# Shaping an antibody interface on a DUF1659 protein

The starting design is an antibody Fv that sits across a strand and a neighboring helix of a DUF1659 domain-containing protein from Thermotogota. All structures and binding outcomes here are computational estimates, and none has been measured.

Target: MGLNDPVNVDLTQKVAVLILDTGVLKNEKPVLKRIRFPVLSTATNQQVYDAAYALAEYTEYSVYDIEIQNMDSLDPID

Starting design: VH: EVQLQQSGPVLVKPGASVKISCKASGYTFTDSFMHWVRQSNGKSLEWIGRIDPEDGEASYKHNFKDKASLTVDKSSSTAYMELHSLTSEDSAVYYCARLPLDYWGQGTTLTVSS VL: QAVVTQESALTTSPGETVTLTCRSSTGAVTESTPSNWVQEKPDHLFTGLIAGTSIQLPGVPARFSGSLIGDKAALTITGAQTEDEAIYFCALWIDGEFVFGGGTKLTVL

Co-folded model of the target and the binder:
């Protein structure tokens, strides 16, 4: 049991990344701020998008972009 | 496994200053704003302020801007709140909590005794 | 200066659905004044349940949900359990500040 065994992918964590525009420029590029918050692993892309916009209300910055980070385990099929 | 571990209880005289610590673990310290809240006599919670641990920029509720000073040490993943010119009205349990208020510290009891 | 008002106490039974509410003195609670719900259990154990009005936080039992009902924020516990006996705080983000309600003591008998 080892190399080339078939595996399952288990999503163990989903993290929303809220990227905020500070309104400040440095080297003619916007200075961005990132806030990461965990979401349910079953959250849909729309749910993450809506949650990120809701959480941006806790800041005074505008939303620049929204990303999702997934962390998966690769577990051999038994 | 996210934990916010606060410093222990403090007993001081009026007029003193104290510094309360909040050590974060189980997540990247700079990923979330840190908020500070107090609870007096088991009553409602009062928001004190927040700090961005990435750049140290803080904002405060108006009535706390001369009472509290928020700082961070990124190398130790620790947030600090210094409270100034303490009176008996500042006796409370003080909490750190990260945005979006999902995890809270265990609280630090401050007693200001005349 | 905003005052946030919650029921002081509510009693429910295991399996029942109960709704806690959160009102602002300055006007209707809306998506632009997002709300948080936080549970306090004995020995100062605070845990976040809901953020951004309706975002269920990871690790929180599915029976907890947040919403707007009329002009108030609401926390609904669908199928309350005995371990849900606690104090529940609402916090509204208004004009760059959190404003906390007085908390609702929920008793589950």
């Amino acid at each position: 049991m080892g190399l080339n065994d078939p595996v399952n992918v288990d999503l163990t964590q989903k993290v929303a990344v809220l990227i905020l525009d500070t309104g400040v420029l440095k080297n003619e590029k916007p200075v961005l701020k990132r806030i990461r918050f965990p979401v349910l692993s079953t959250a849909t892309n729309q749910q993450v998008y809506d949650a990120a916009y809701a959480l941006a209300e806790y800041t005074e910055y505008s939303v620049y972009d929204i990303e999702i980070q997934n962390m998966d385990s690769l577990d051999p099929i038994d | 496994e996210v934990q916010l571990q606060q410093s222990g209880p403090v007993l001081v005289k009026p007029g003193a200053s104290v510094k309360i610590s909040c050590k974060a673990s189980g997540y990247t310290f700079t990923d979330s704003f840190m908020h500070w809240v107090r609870q007096s006599n088991g009553k409602s919670l009062e928001w004190i302020g927040r700090i961005d641990p990435e750049d140290g920029e803080a904002s405060y509720k108006h009535n706390f801007k001369d009472k509290a000073s928020l700082t961070v040490d990124k190398s130790s993943s620790t947030a600090y709140m210094e409270l100034h010119s303490l009176t008996s009205e500042d006796s409370a349990v003080y909490y750190c909590a990260r945005l979006p208020l999902d995890y809270w510290g265990q609280g630090t009891t401050l007693t200001v005794s005349s | 200066q905003a005052v946030v008002t919650q029921e002081s106490a509510l009693t429910t039974s295991p399996g029942e659905t109960v709704t806690l509410t959160c009102r602002s003195s300055t006007g209707a609670v809306t998506e632009s004044t997002p709300s948080n719900w936080v549970q306090e259990k004995p020995d100062h154990l605070f845990t976040g349940l809901i953020a951004g009005t309706s975002i269920q936080l990871p690790g929180v039992p599915a029976r907890f949900s947040g919403s707007l009902i009329g002009d108030k924020a609401a926390l609904t516990i669908t199928g309350a359990q005995t371990e849900d006996e606690a104090i529940y705080f609402c916090a509204l983000w208004i004009d760059g500040e959190f404003v906390f309600g007085g908390g609702t003591k929920l008793t589950v008998l």

Numbering runs sequentially along each chain. Antibody residues are marked HC (heavy chain) or LC (light chain); unmarked residues are the target's.

Along the strand, HC Asp31 forms a salt bridge and a backbone hydrogen bond with Arg36, HC Asp52 and Asp55 pair with Lys33, and HC Phe33 covers Lys33 and Ile35. On the helix, Tyr58 is surrounded by HC Arg50 and Leu99 and by LC Pro34, Asn36, Gly52, Trp93 and Phe98. Each step is compared with the parent sequence, the best design up to that point.

## Around the helix

Step 1, LC L57P + F98M, ranks far lower, so the starting design stays. LC Leu57 in CDR-L2 only grazes Leu40, while LC Phe98 in CDR-L3 rests against Tyr58. The variant cannot be placed reliably on the target, leaving no new contacts to explain the drop.

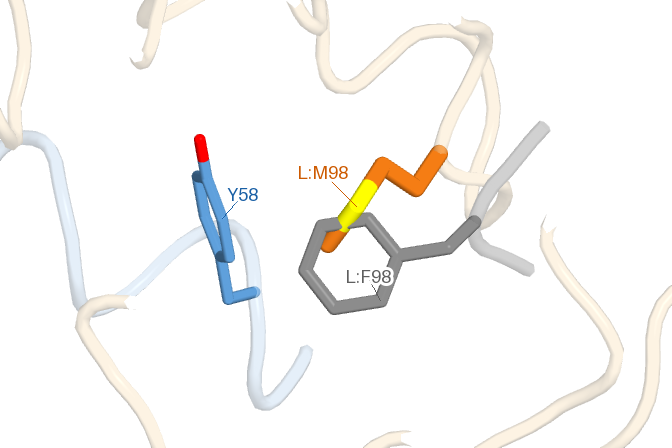
LC F98M beside Tyr58, with the old side chain gray, the new one orange and target residues blue. These views use one predicted model apiece and draw its polar contacts as dashes; the text counts only contacts that most of the models share.

Step 2, HC R50Y + P100W, is predicted to diminish binding and is dropped. In CDR-H3, HC Trp100 reaches Phe37 and Leu55, where proline only brushed Leu55. But HC Tyr50 in CDR-H2 loses arginine's hydrogen bond to the Tyr58 backbone, and packing around Lys33 thins. These losses may outweigh the added hydrophobic contact.

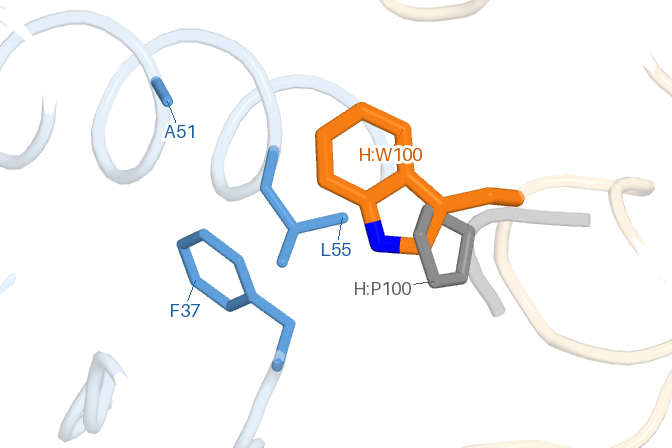
HC P100W with Phe37, Ala51 and Leu55.

## The basic strand and its surroundings

Step 3, HC D31E + LC E31S, ranks higher and becomes the parent sequence. HC Glu31 in CDR-H1 keeps the bonds to Arg36, and its longer side chain also reaches Arg34. LC residue 31 in CDR-L1 skims Glu57 either way, though removing a negative charge there could ease repulsion.

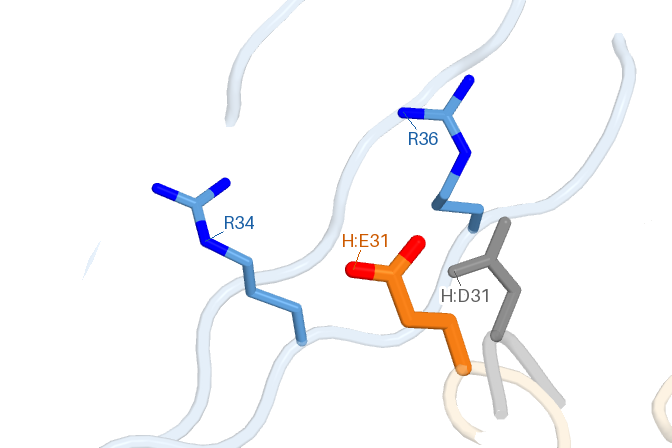
HC D31E with Arg34 and Arg36.

Step 4, HC D55W + P100E, is predicted to boost binding, and both substitutions carry forward. HC Trp55 in CDR-H2 trades a salt bridge with Lys33 for packing across Thr22, Val31 and Lys33, while HC Glu100 settles against Tyr58. Nearby, HC Thr30 gains a backbone hydrogen bond to Lys33 and HC Leu99 shifts from Tyr58 to Phe37. Broader packing plausibly compensates for lost polar contacts, including a salt bridge from HC Arg50 to Glu60.

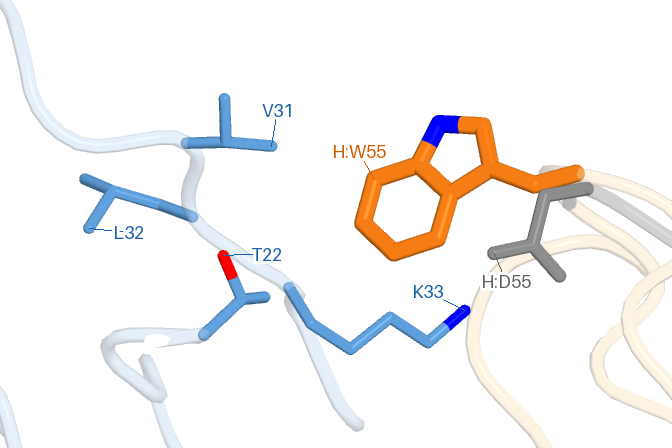
HC D55W with Thr22, Val31, Leu32 and Lys33.

## Tyr58 and the light-chain loops

Step 5, HC R50V + LC L57V + F98T, ranks far lower and is discarded. HC Val50 loses the hydrogen bond to the Tyr58 backbone, LC Thr98 hardly reaches that residue, and LC Val57 slips away from Leu40. The antibody also shifts on the target, perhaps because the shorter side chains no longer hold Tyr58 in place.

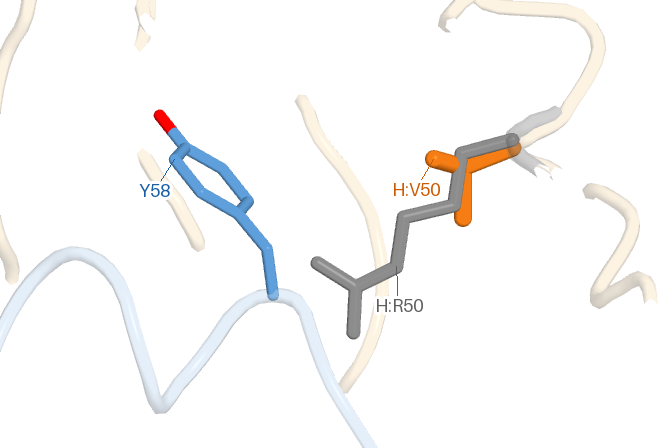
HC R50V beside Tyr58, with the old binder laid onto the new pose.

Step 6, HC D102S + LC S35A + I55M, ranks higher, giving a new parent sequence. LC Met55 in CDR-L2 keeps isoleucine's contacts with Ala51 and Leu55 and adds Phe37, a hydrophobic patch that seems to suit a long, flexible side chain. HC residue 102 stays clear of the target and LC residue 35 remains marginal to Tyr58, though either could contribute indirectly.

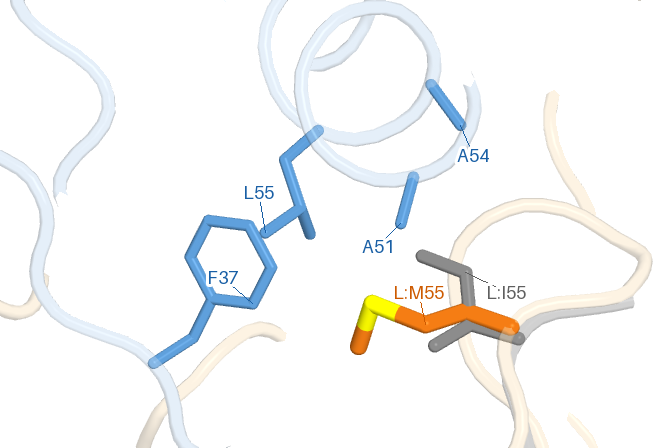
LC I55M with Phe37, Ala51, Ala54 and Leu55.

Step 7, LC S31G + P34I + G52L, is predicted to diminish binding sharply and is not kept. LC Gly31 loses a faint contact with Glu57, while LC Ile34 in CDR-L1 adds Ala54. LC Leu52 in CDR-L2 spreads over the helix, but loses glycine's backbone hydrogen bond to Tyr58, and LC Met55 leaves Ala51 and Leu55. The extra bulk appears to displace useful contacts.

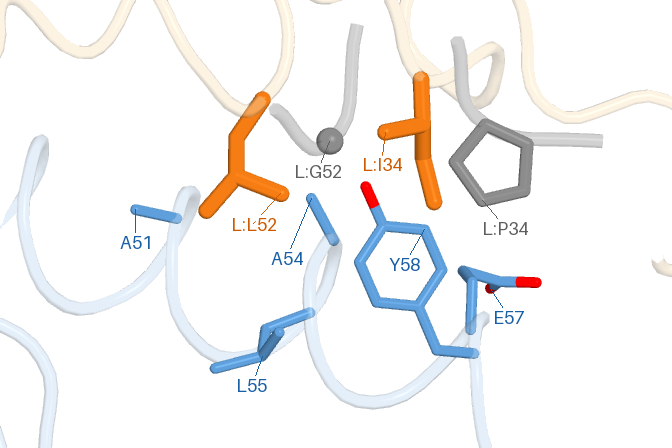
LC G52L + P34I with Ala51, Ala54, Leu55, Glu57 and Tyr58.

Step 8, HC E31D + LC G52Y, ranks far below the parent sequence, which stands. HC Asp31 holds Arg36 but gives up the packing and salt bridge with Arg34. LC Tyr52 keeps the backbone hydrogen bond and lies against Ala54 and Tyr58, yet LC Pro34 loses Glu57. Crowding beside the helix may compound the shorter acid's loss of reach.

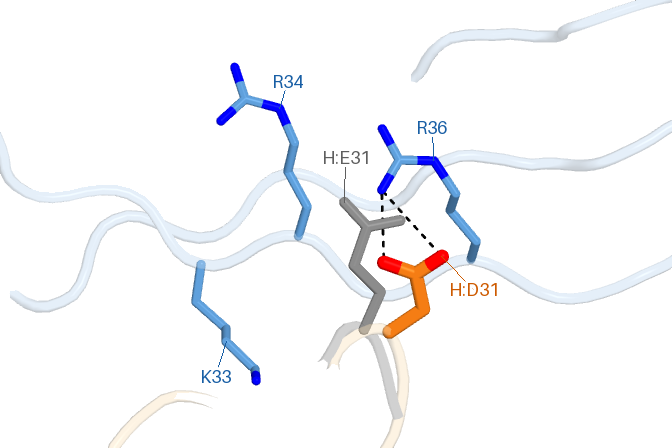
HC E31D with Lys33, Arg34 and Arg36.

## The heavy-chain loops along the strand

Step 9, HC E31D + W55D + E100P, restores those starting residues and ranks lower, so the reversal is dropped. HC Asp55 regains its salt bridge with Lys33, and HC Pro100 meets Leu55 and Tyr58. However, the contacts with Arg34, Thr22 and Val31 disappear, along with the hydrogen bond from HC Thr30. This supports the earlier substitutions as a group.

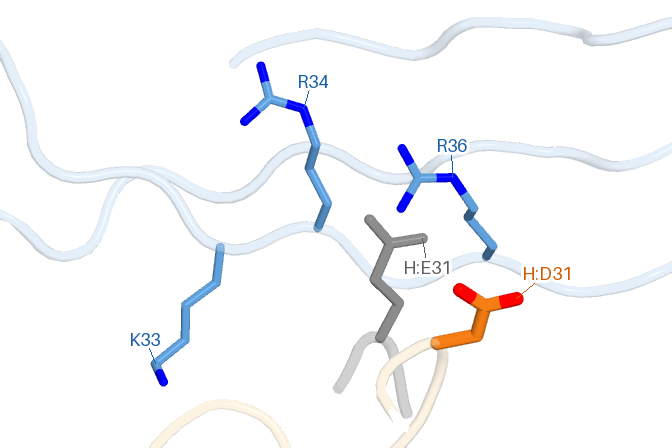
HC E31D beside Lys33, Arg34 and Arg36.

For step 10, HC F33S + LC S31N, predicted binding falls steeply, and the parent sequence stays. HC Phe33 in CDR-H1 spans Ile35 and Thr59, whereas serine makes no lasting contact. HC Glu31 also loses its salt bridge to Arg34. LC Asn31 skims Glu57 just as serine does, making the missing ring the likelier cause.

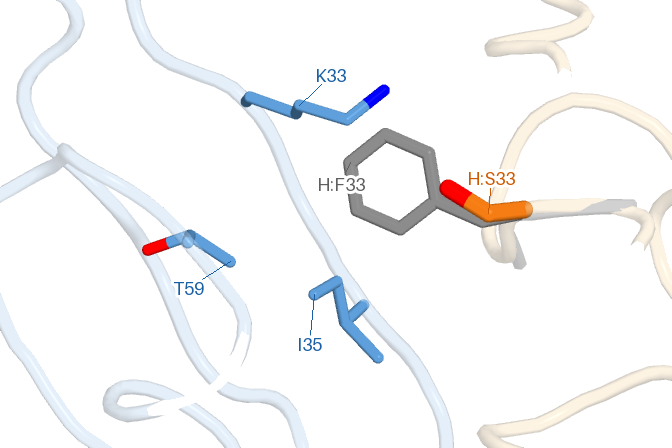
HC F33S with Lys33, Ile35 and Thr59.

Step 11, HC W55L + L99I + LC P34V, ranks much lower and is set aside. HC Leu55 abandons tryptophan's patch and only brushes Tyr61, while HC Ile99 in CDR-H3 loses Phe37. LC Val34 adds Ala54 and HC Glu54 pairs with Lys33, but these gains apparently cannot replace the lost packing.

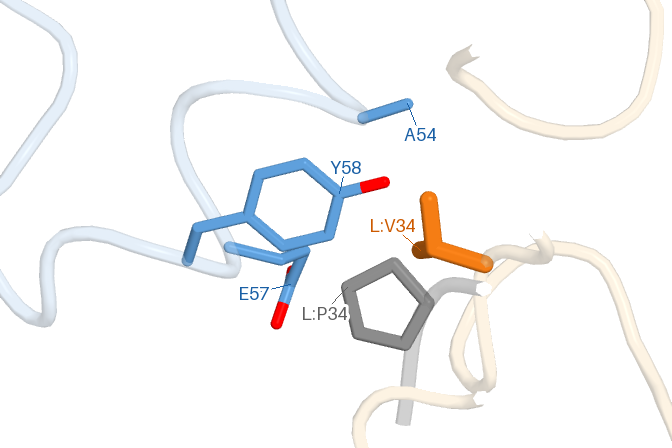
LC P34V with Ala54, Glu57 and Tyr58.

Step 12, HC F33W + LC S31T, ranks about level with the parent sequence and does not replace it. HC Trp33 keeps Ile35 and Thr59 and adds Lys33 and Tyr61, while LC Thr31 remains peripheral to Glu57. A larger ring seems tolerated, though its extra contacts bring no evident gain.

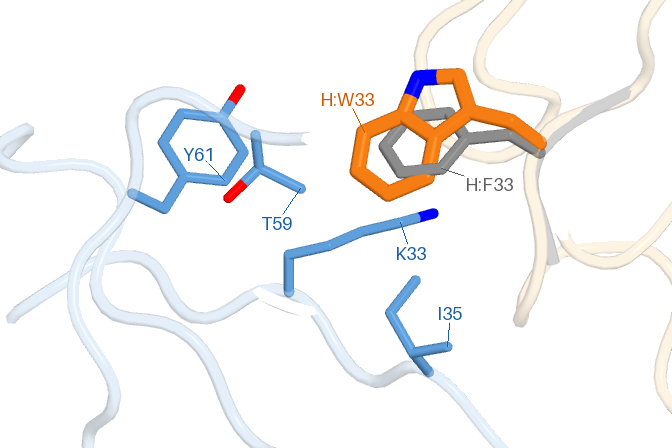
HC F33W with Lys33, Ile35, Thr59 and Tyr61.

Step 13, HC F33K + L99T, is predicted to diminish binding greatly and is discarded. The substitutions remove hydrophobic partners of Ile35 and Phe37, and no dependable bound arrangement emerges. A lysine near Lys33 might also be repelled, but there are no modelled contacts to confirm this.

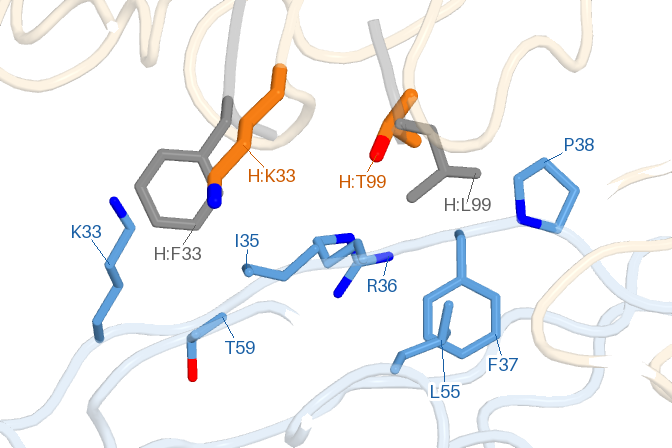
HC F33K + L99T with Lys33, Ile35, Phe37 and Thr59.

## The Pro38 loop and the hydrophobic center

Step 14, HC T30S + Y103N + LC P58A, ranks lower and is not adopted. HC Ser30 preserves the backbone hydrogen bond to Lys33, and HC Asn103 loses only a glancing contact with Pro38. In CDR-L2, LC Pro58 covers Pro38, Val39 and Leu40, but alanine reaches only Pro38, and LC Gln56 loses Leu40 too. Proline may supply both surface and loop shape.

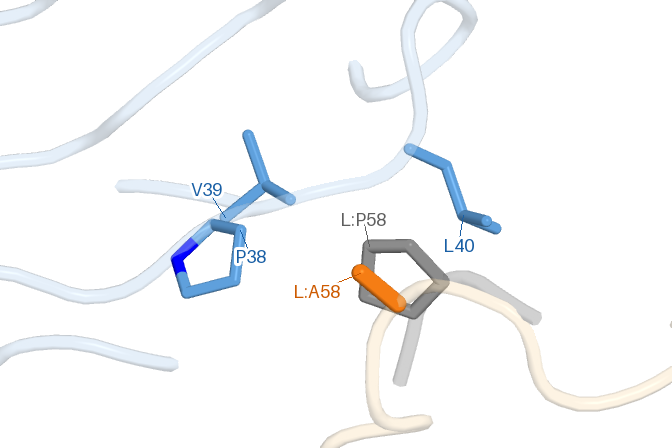
LC P58A with Pro38, Val39 and Leu40.

Step 15, HC L99I + LC F98I, ranks far lower, leaving the parent sequence in place. HC Ile99 still meets Phe37 here, whereas LC Ile98 loses phenylalanine's contact with Tyr58. That points toward the missing aromatic ring, although isoleucine's branching could also disturb CDR-H3.

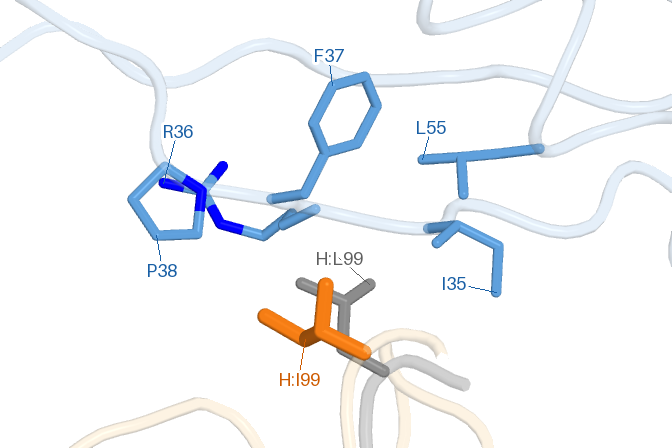
HC L99I with Ile35, Phe37, Pro38 and Leu55.

In step 16, HC F33K + LC F98L, predicted binding drops heavily and the pair is rejected. The rings that face Ile35 and Tyr58 are both gone, and the model finds no reliable placement. Their individual effects cannot be separated.

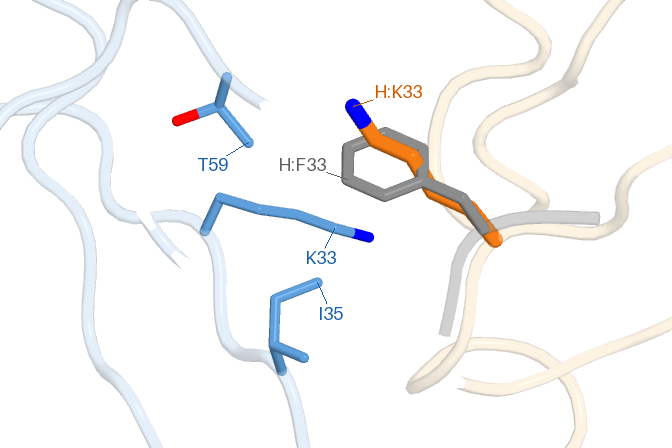
HC F33K with Lys33, Ile35 and Thr59, the variant laid onto the earlier design's pose.

## The whole interface

The best design comes from step 6 and carries HC D31E + D55W + P100E + D102S and LC E31S + S35A + I55M. It ranks far above the start, with a confidently predicted interface.

Final design: VH: EVQLQQSGPVLVKPGASVKISCKASGYTFTESFMHWVRQSNGKSLEWIGRIDPEWGEASYKHNFKDKASLTVDKSSSTAYMELHSLTSEDSAVYYCARLELSYWGQGTTLTVSS VL: QAVVTQESALTTSPGETVTLTCRSSTGAVTSSTPANWVQEKPDHLFTGLIAGTSMQLPGVPARFSGSLIGDKAALTITGAQTEDEAIYFCALWIDGEFVFGGGTKLTVL

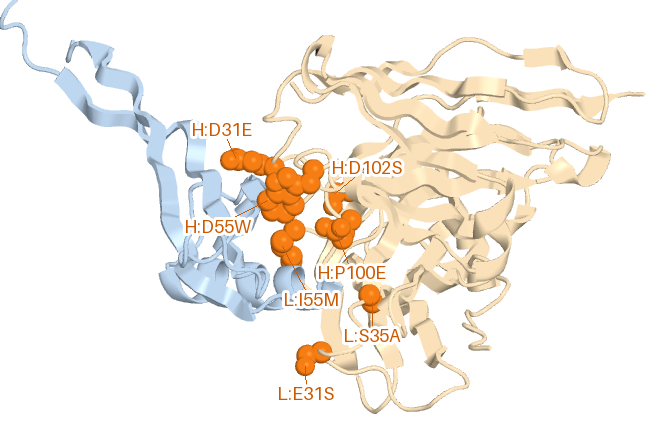
The final complex, with the target pale blue, the binder pale orange and side chains that differ from the start as orange spheres.

Because substitutions always come in groups, the preferences at individual positions are inferences. Along the strand, the predictions favor a glutamate at HC 31 to reach Arg34 and Arg36, an aromatic ring at HC 33 over Ile35, and tryptophan at HC 55 across Thr22, Val31 and Lys33, with HC Asp52 retaining a salt bridge to Lys33.

Around Tyr58, they favor keeping LC Phe98, the hydrogen bond from HC Arg50, and compact LC Gly52 and Pro34, alongside the new HC Glu100. The adjoining hydrophobic surface suits HC Leu99 at Phe37, LC Met55 across Phe37, Ala51 and Leu55, and LC Pro58 along the Pro38 loop.

The predictions argue against non-aromatic residues at HC 33 or LC 98, beta-branched residues at HC 99, replacing HC Arg50, and adding bulk at LC 34 or 52, even when that bulk touches more of the target.